Engineer: The target is a HAMP domain-containing protein from Thermus.

Target sequence: MRRTRKHLEEMAQAARALALYAEDLHALLSERPLEAERVAREVEEAVGELRGLVSRLYALEARLKAPYEDNSAAALRELFGEV

Starting binder: SEEAAKEIEEQIEEAAKGLRSLLEKERRARRGKGGKGKPVSFDDVLSVLQSSISILKAVDDAFEEAKAASDDDDDDDEVLLRLILVRVALQ

A model of the two together, with the target as the first chain:
Amino acid sequence: MRRTRKHLEEMAQAARALALYAEDLHALLSERPLEAERVAREVEEAVGELRGLVSRLYALEARLKAPYEDNSAAALRELFGEV
Amino acid sequence: SEEAAKEIEEQIEEAAKGLRSLLEKERRARRGKGGKGKPVSFDDVLSVLQSSISILKAVDDAFEEAKAASDDDDDDDEVLLRLILVRVALQ
Repeated sequence: MRRTRKHLEEMAQAARALALYAEDLHALLSERPLEAERVAREVEEAVGELRGLVSRLYALEARLKAPYEDNSAAALRELFGEV
Repeated sequence: SEEAAKEIEEQIEEAAKGLRSLLEKERRARRGKGGKGKPVSFDDVLSVLQSSISILKAVDDAFEEAKAASDDDDDDDEVLLRLILVRVALQ
């Protein structure tokens, strides 16, 4: 139903914000000296996994919203390809 | 079932706010002016990230299960409804 699609859209928007904050925080933490290399790897792996999950959620949302043309590739490129 | 979907959305939003708070704390700790701010704990960051991953993994797993169980049709609304119900059952 349309209410269900709205909730999926709101989840995807929240997940996008989550991924963007995680990437900004990862970039800042990677600049810290001393133990940054080990922790940067762990944080980087977590951010990468999170980004993949957000990408899957966006692909599902785009499929449910775009009945003809496939806009999912463009949406993913806009979310992650831009930086 | 719509209440369950809203609860999941709120969990994602709370996780995003948690990361935003950590990001702002780290930025303040780096400003040379104010501060006695402590650097953000890497363990706190990993904890919030792992919690966020767990939430989104549960959603992704529920989508995969609903899709496999509902292989007969292209009605995505029914797939989404099943996903929400499976998500509620997993919580």

Analyst: All structures and binding effects here are computational predictions, with no experimental measurements behind them.

Engineer: The first round substitutes E2Q, I8G and E64M in the binder. E2 forms a salt bridge with target R3, I8 packs against target M11, and E64 grazes target R56. What happens to affinity?

Analyst: Predicted affinity holds about steady, so the starting binder remains the reference. Q2 still touches target R3 without the salt bridge, while G8 and M64 make no lasting contact. Binder I84 gains target L60, possibly offsetting the losses.

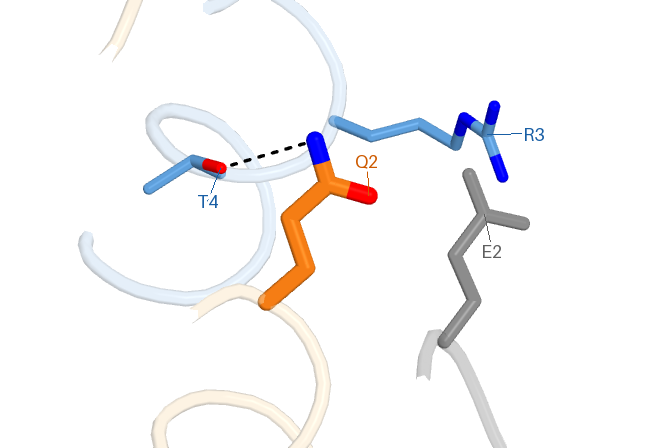
E2Q near target R3 and T4, with the old binder overlaid on the new pose: old side chain gray, new orange, target residues blue. Each close-up shows one of several predicted models, with close polar atoms joined by dashes; the description keeps to bonds found in a majority of the models.

Engineer: Next are E2L, I53F and D60N. Besides E2's bridge, I53 packs on target A46, E49 and L50, and D60 pairs with target R56. Does binding go down?

Analyst: Yes, predicted binding drops sharply, and no reliable complex emerges. Two acids that paired with arginines are gone, and phenylalanine may be too bulky between the helices.

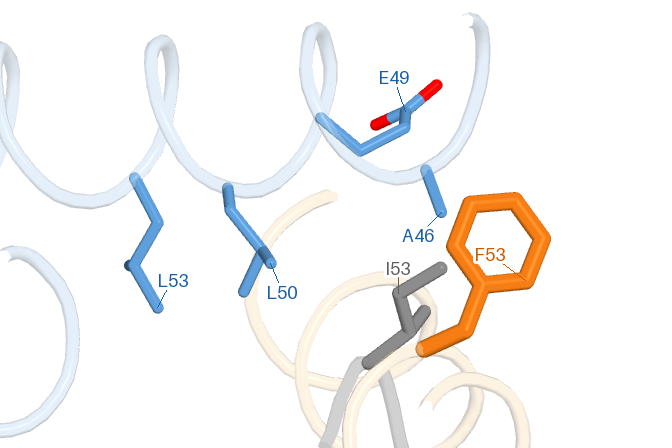
I53F among target A46, E49, L50 and L53.

Engineer: Predict the consequence of L19E, E26P and L46F. L19 touches target L18 and A22, E26 meets target L28 and bridges to R32, and L46 touches target E42 and V43.

Analyst: Probably far weaker engagement, with no dependable pose. Glutamate puts charge against a nonpolar patch, proline tends to break helices, and phenylalanine adds bulk. Any could be responsible.

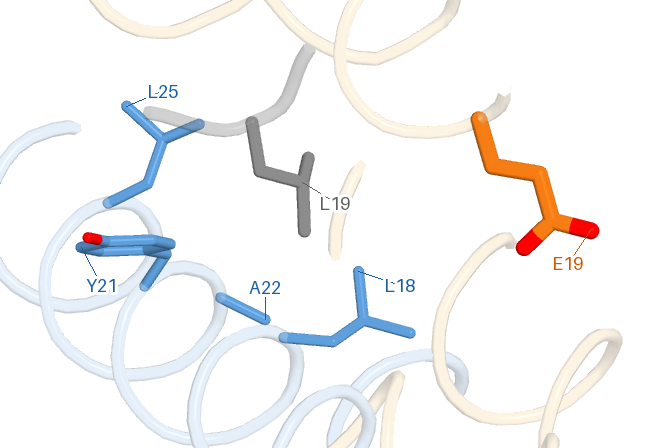
L19E overlaid on the earlier pose, near target L18, Y21, A22 and L25.

Engineer: What happens with E2D, L19M and D74E? E2 pairs with target R3, L19 lies on target L18 and A22, and loop residue D74 has no steady partner.

Analyst: Predicted affinity rises, and all three enter the reference. D2 keeps the bridge, M19 adds target Y21, and E74 stays unengaged. Flexible methionine may fit this nonpolar patch better, though contacts also shift elsewhere and no substitution is isolated.

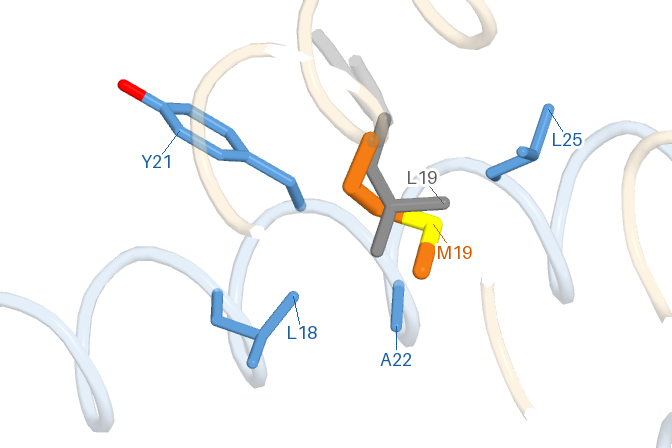
L19M beside target L18, Y21, A22 and L25.

Engineer: Take A5L, I8V and E9K in the first helix. A5 touches target H7, I8 touches target M11, and E9 hydrogen-bonds to target H7 but sits near the like-charged E10. Does binding fall?

Analyst: No, it is predicted to rise, and this becomes the reference. L5 spreads across target T4, H7 and M11, V8 retains M11, and K9 bridges to E10. Broader packing and replacing repulsion with attraction plausibly both help.

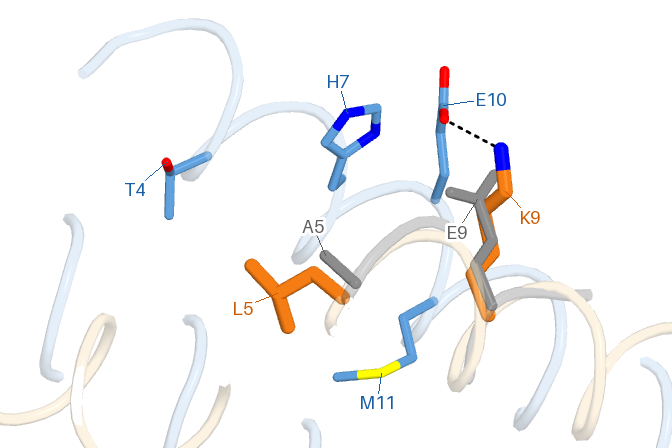
E9K and A5L with target T4, H7, E10 and M11.

Engineer: What do you expect from L5V, M19K and E26Q? L5 covers target T4, H7 and M11; M19 covers target L18, Y21 and A22; E26 touches target L25 and L28 and pairs with R32.

Analyst: Probably much weaker engagement, and the placement becomes uncertain. Valine has less reach, lysine brings charge to the nonpolar patch, and glutamine cannot form the salt bridge. Their shares can't be separated.

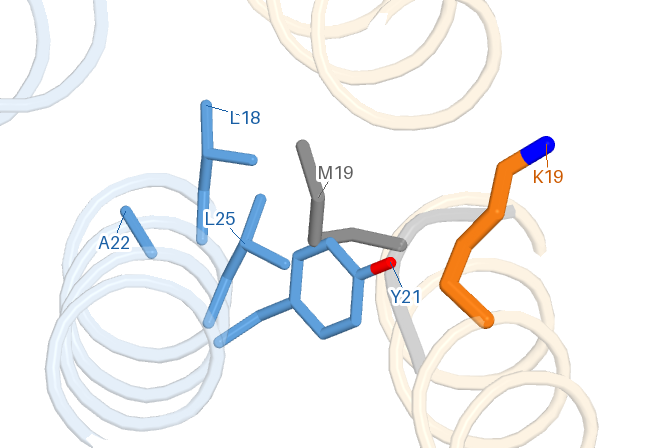
M19K facing target L18, Y21, A22 and L25.

Engineer: How does affinity respond to M19H, R30M and L56F? M19 occupies that same patch, R30 bonds to target L28's backbone and bridges to E31, and L56 touches target L53.

Analyst: Predicted affinity falls steeply, leaving no trustworthy pose. Histidine is more polar and rigid than methionine, and F56 may crowd the interface. M30 also gives up polar contacts, at an unknown cost.

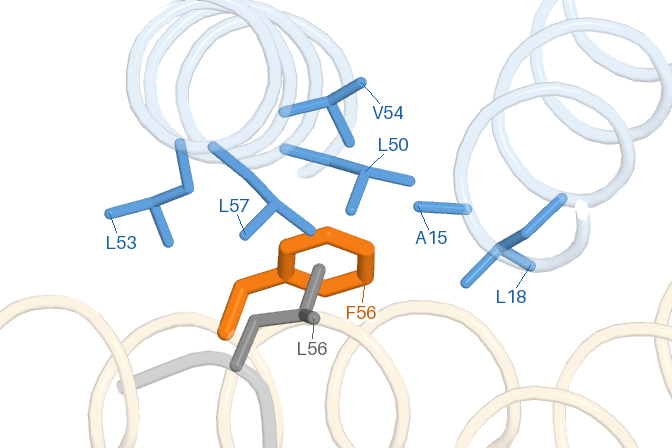
L56F amid target A15, L18, L50, L53, V54 and L57.

Engineer: Consider K9I, A15L and K57R. K9 pairs with target E10, A15 touches target L18, and K57 pairs with target E49. Is binding reduced?

Analyst: No, it stays about level in the prediction, and the reference stands. I9 packs on target H7, E10 and M11, L15 retains L18, and R57 preserves the E49 bridge. Position 9 apparently can manage without a positive charge.

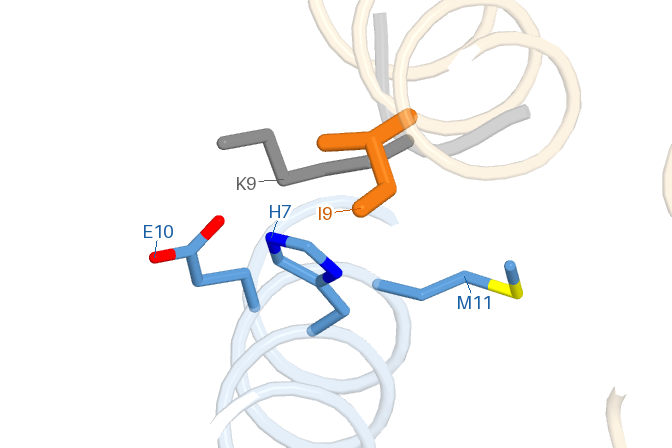
K9I against target H7, E10 and M11.

Engineer: Predict the effect of L23V, R30W and F42L. L23 touches target Y21, D24 and L25; R30 engages target L28 and E31; F42 spans target L29, R32, E35, R38 and V39.

Analyst: Probably little change in engagement, so none is kept. V23 holds the same partners, L42 loses only target R32, and W30 moves onto target R32 and P33. Binder R30's polar contacts look replaceable.

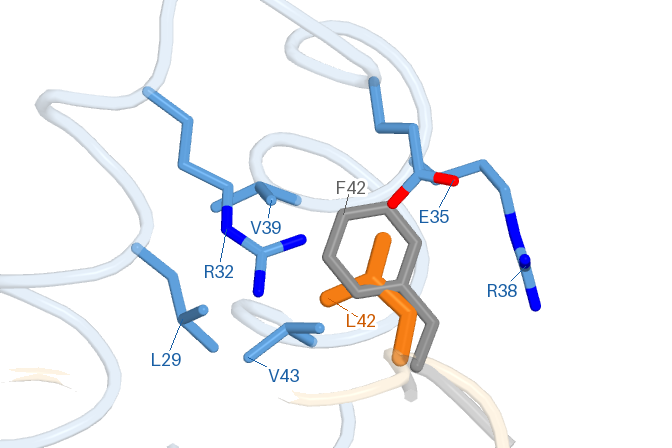
F42L near target L29, R32, E35, R38, V39 and V43.

Engineer: What happens to affinity with E26R, D77F and I84L? E26 bridges to target R32, while third-helix residues D77 and I84 just brush target L64 and L60, respectively.

Analyst: Predicted affinity falls a long way. R26 bonds to target L28's backbone but puts positive charge beside R32, and binder V40 loses its backbone bond to that arginine. F77 still only brushes the target, and L84 loses touch. The charge reversal is the likeliest cause.

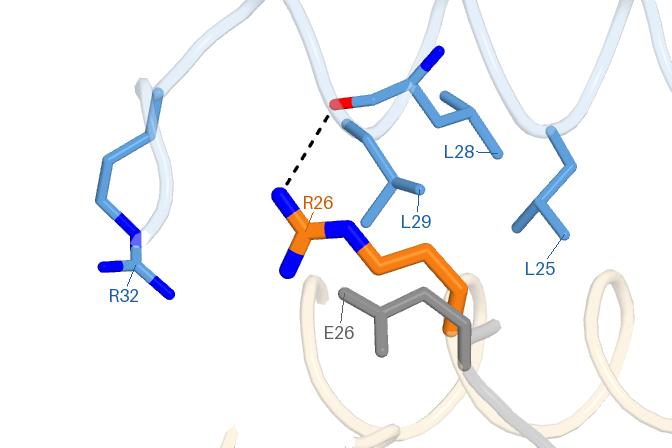
E26R with target L25, L28, L29 and R32.

Engineer: Now R20K, I53M and E78A. R20 lies on target Y21, I53 on target A46, E49, L50 and L53, and E78 on target M1. Does binding decline?

Analyst: Yes, it is predicted to decline. K20 and M53 keep their partners, A78 leaves target M1, and binder F42 loses target E35 and R38. Isoleucine's branched shape may fit better, but the contacts don't settle the cause.

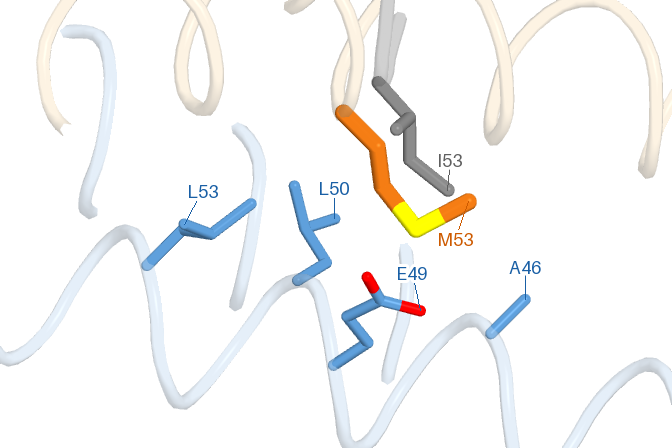
I53M beside target A46, E49, L50 and L53.

Engineer: What follows from E13Q, K67Q and V88L? E13 skims target A14, K67 sits near the similarly charged target R63, and V88 has no stable contact.

Analyst: Probably stronger engagement, and all three join the reference. Q13 packs on target A14, Q67 hydrogen-bonds to target R63, and L88 remains unengaged. Exchanging repulsion for a hydrogen bond is a plausible contributor, although binder D2 and K9 also gain contacts.

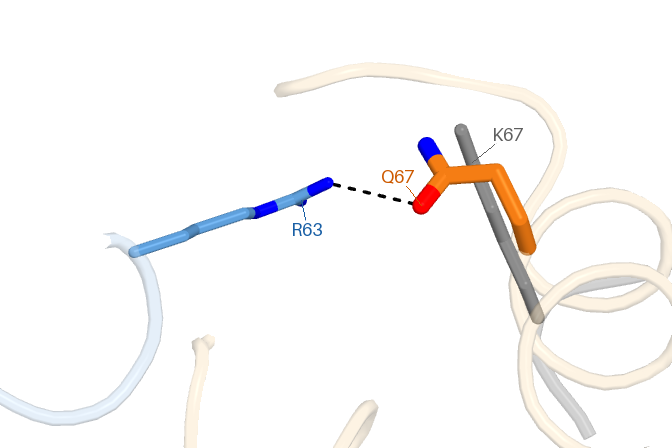
K67Q next to target R63.

Engineer: Where does affinity go with K9Q, E26V and R27Y? They replace salt bridges to target E10, R32 and D24, respectively.

Analyst: Predicted affinity plunges, with no convincing pose. Since position 9 has already tolerated losing its charge, suspicion falls more on 26 and 27. Valine also suits helices less well than glutamate.

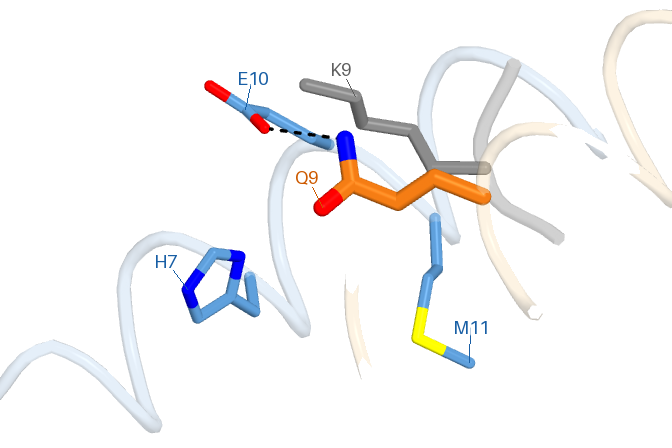
K9Q near target H7, E10 and M11.

Engineer: Take L22V, L23F and S52E. L22 lightly touches target L25, L23 rests on target Y21, D24 and L25, and S52 touches target L18. Does binding weaken?

Analyst: Yes, greatly in the prediction, and the binder has no clear placement. E52 may force a larger, charged group against target L18, while F23 may crowd its site. V22 could also unsettle the helix.

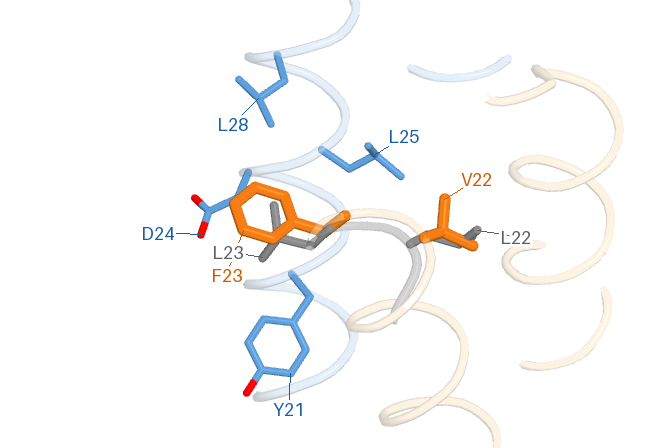
L23F and L22V by target Y21, D24, L25 and L28.

Engineer: Predict the result of R20K, F42A and A69K. R20 touches target Y21, F42 spreads from target L29 to V43, and A69 has no regular partner.

Analyst: Probably about the same engagement, so the reference stays. K20 retains target Y21 and K69 stays free. A42 keeps only target V39, and other second-helix contacts disappear. The contacts don't explain why that costs so little.

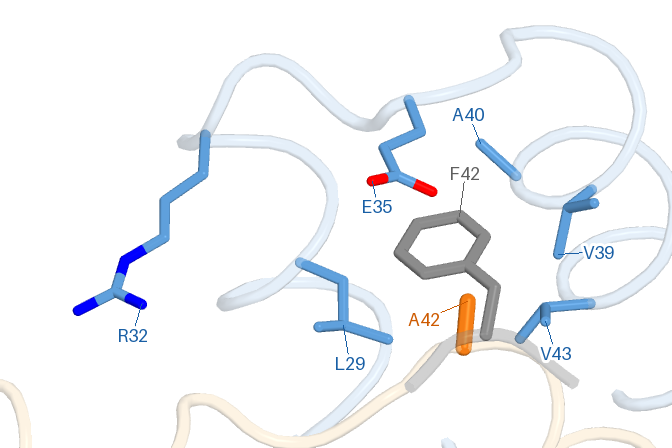
F42A with target L29, R32, E35, V39, A40 and V43.

Engineer: What do R20K, R30Q and E64K do to affinity? R20 touches target Y21, R30 engages target L28 and E31 close to R32, and E64 now bridges to target R56.

Analyst: Predicted affinity holds roughly steady, and none is adopted. K20 keeps target Y21. Q30 retains the backbone bond to target L28, shedding both the E31 bridge and the R32 repulsion, which may cancel. K64 faces a like charge in target R56, suggesting that binder E64's bridge is dispensable.

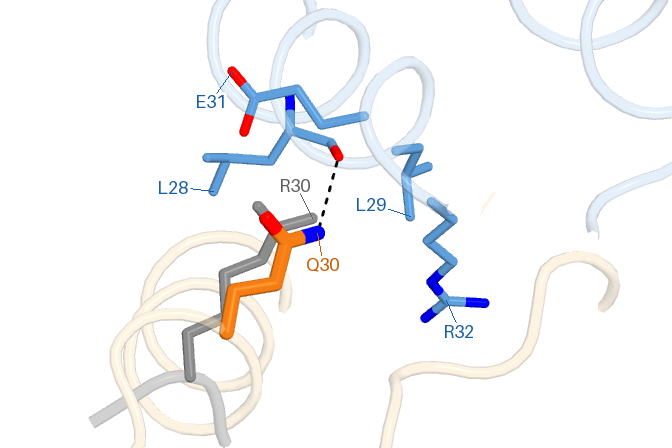
R30Q near target L28, L29, E31 and R32.

Engineer: Consider K9V, A16D and M19Q. K9 engages target H7, E10 and M11, A16 touches target L18, and M19 covers target L18, Y21 and A22. Does binding drop?

Analyst: Yes, a severe drop is predicted, without a credible pose. D16 and Q19 both put polar groups against target L18, where shedding water would probably be costly. V9's part is unclear.

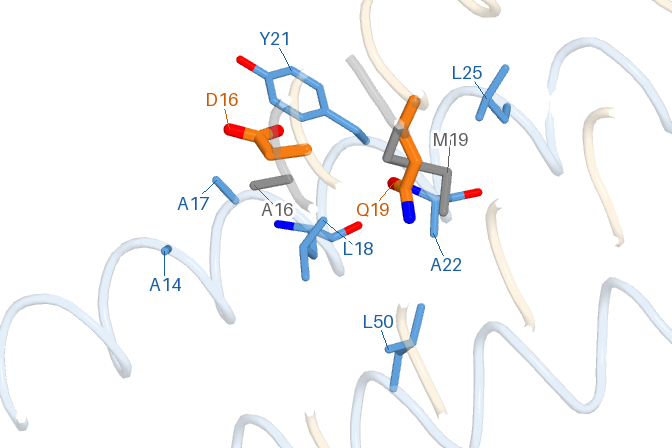
M19Q and A16D among target A14, A17, L18, Y21, A22, L25 and L50.

Engineer: What do you predict for K9Q, R30Q and K57R? The old residues pair with target E10, E31 and E49, respectively.

Analyst: Probably no real change in engagement, leaving the reference in place. Q9 hydrogen-bonds to target H7 and E10, Q30 holds L28's backbone, and R57 keeps the E49 bridge. This further implicates E26V or R27Y in the earlier round containing K9Q.

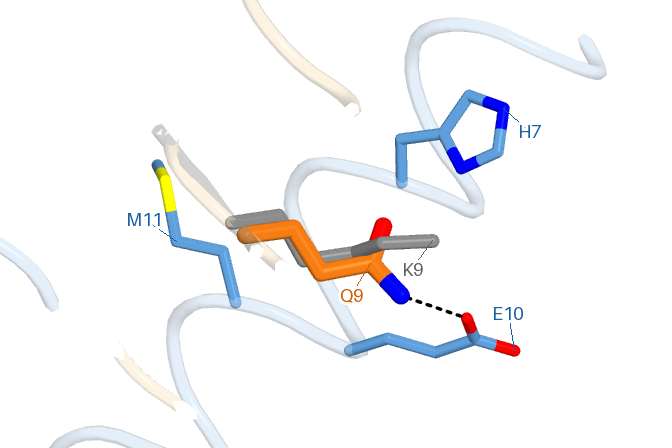
K9Q alongside target H7, E10 and M11.

Engineer: What happens to affinity with D2Y, L23I and I53N? D2 bridges to target R3 and bonds to T4, L23 touches target Y21, D24 and L25, and I53 packs on target A46, E49, L50 and L53.

Analyst: Predicted affinity falls heavily, and no reliable pose remains. Polar asparagine against the target's leucines is the leading suspect, since neutral Q2 and branched V23 were tolerated earlier. Tyrosine's bulk could also contribute.

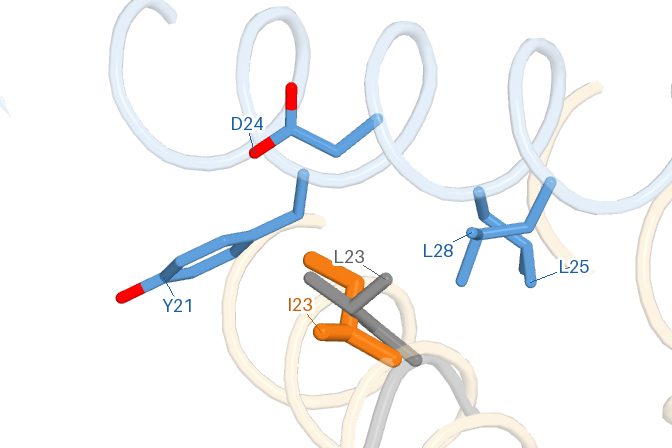
L23I overlaid on the earlier pose, near target Y21, D24, L25 and L28.

Engineer: Which design is best overall?

Analyst: The reference from round twelve, carrying E2D, A5L, I8V, E9K, E13Q, L19M, K67Q, D74E and V88L. It is predicted to bind far better than the start, with a confidently modelled interface.

Final binder: SDEALKEVKEQIQEAAKGMRSLLEKERRARRGKGGKGKPVSFDDVLSVLQSSISILKAVDDAFEEAQAASDDDEDDDEVLLRLILVRLALQ

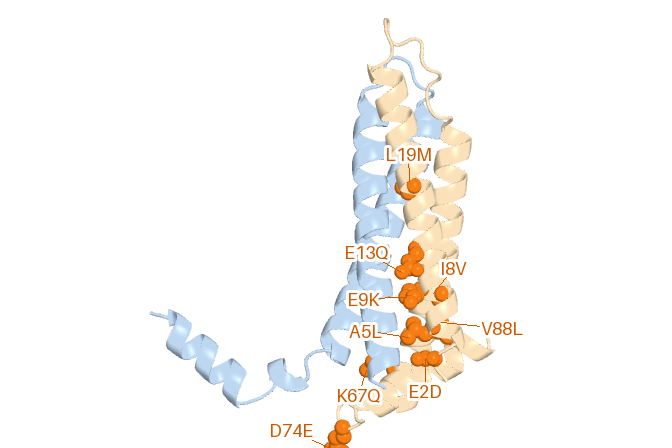
The final complex, with the target pale blue, the binder pale orange and side chains that differ from the start as orange spheres.

Engineer: What does this target want from a binder?

Analyst: The predictions favor nonpolar side chains along its helices: binder L5, V8 and I12 around target M11, A16 and M19 at target L18, and I53 against target A46, L50 and L53. Leucine also serves at binder position 19, but every polar or charged replacement there comes with a large predicted loss. Every round replacing I53 also fares worse.

Around that core, they favor complementary polar groups, especially binder E26 opposite target R32, whose replacement always accompanies a steep predicted decline. The best design also pairs binder D2, R27, K57 and D60 with target R3, D24, E49 and R56, respectively. It avoids like charges by placing K9 at target E10 and neutral Q67 at target R63. Binder positions 9, 30, 42 and 64 are more forgiving.

Because substitutions always come in groups, these assignments remain inferences. The predictions chiefly argue against polar groups facing target L18 or L50, aromatic bulk at binder positions 53 and 56, and giving up the acid opposite target R32.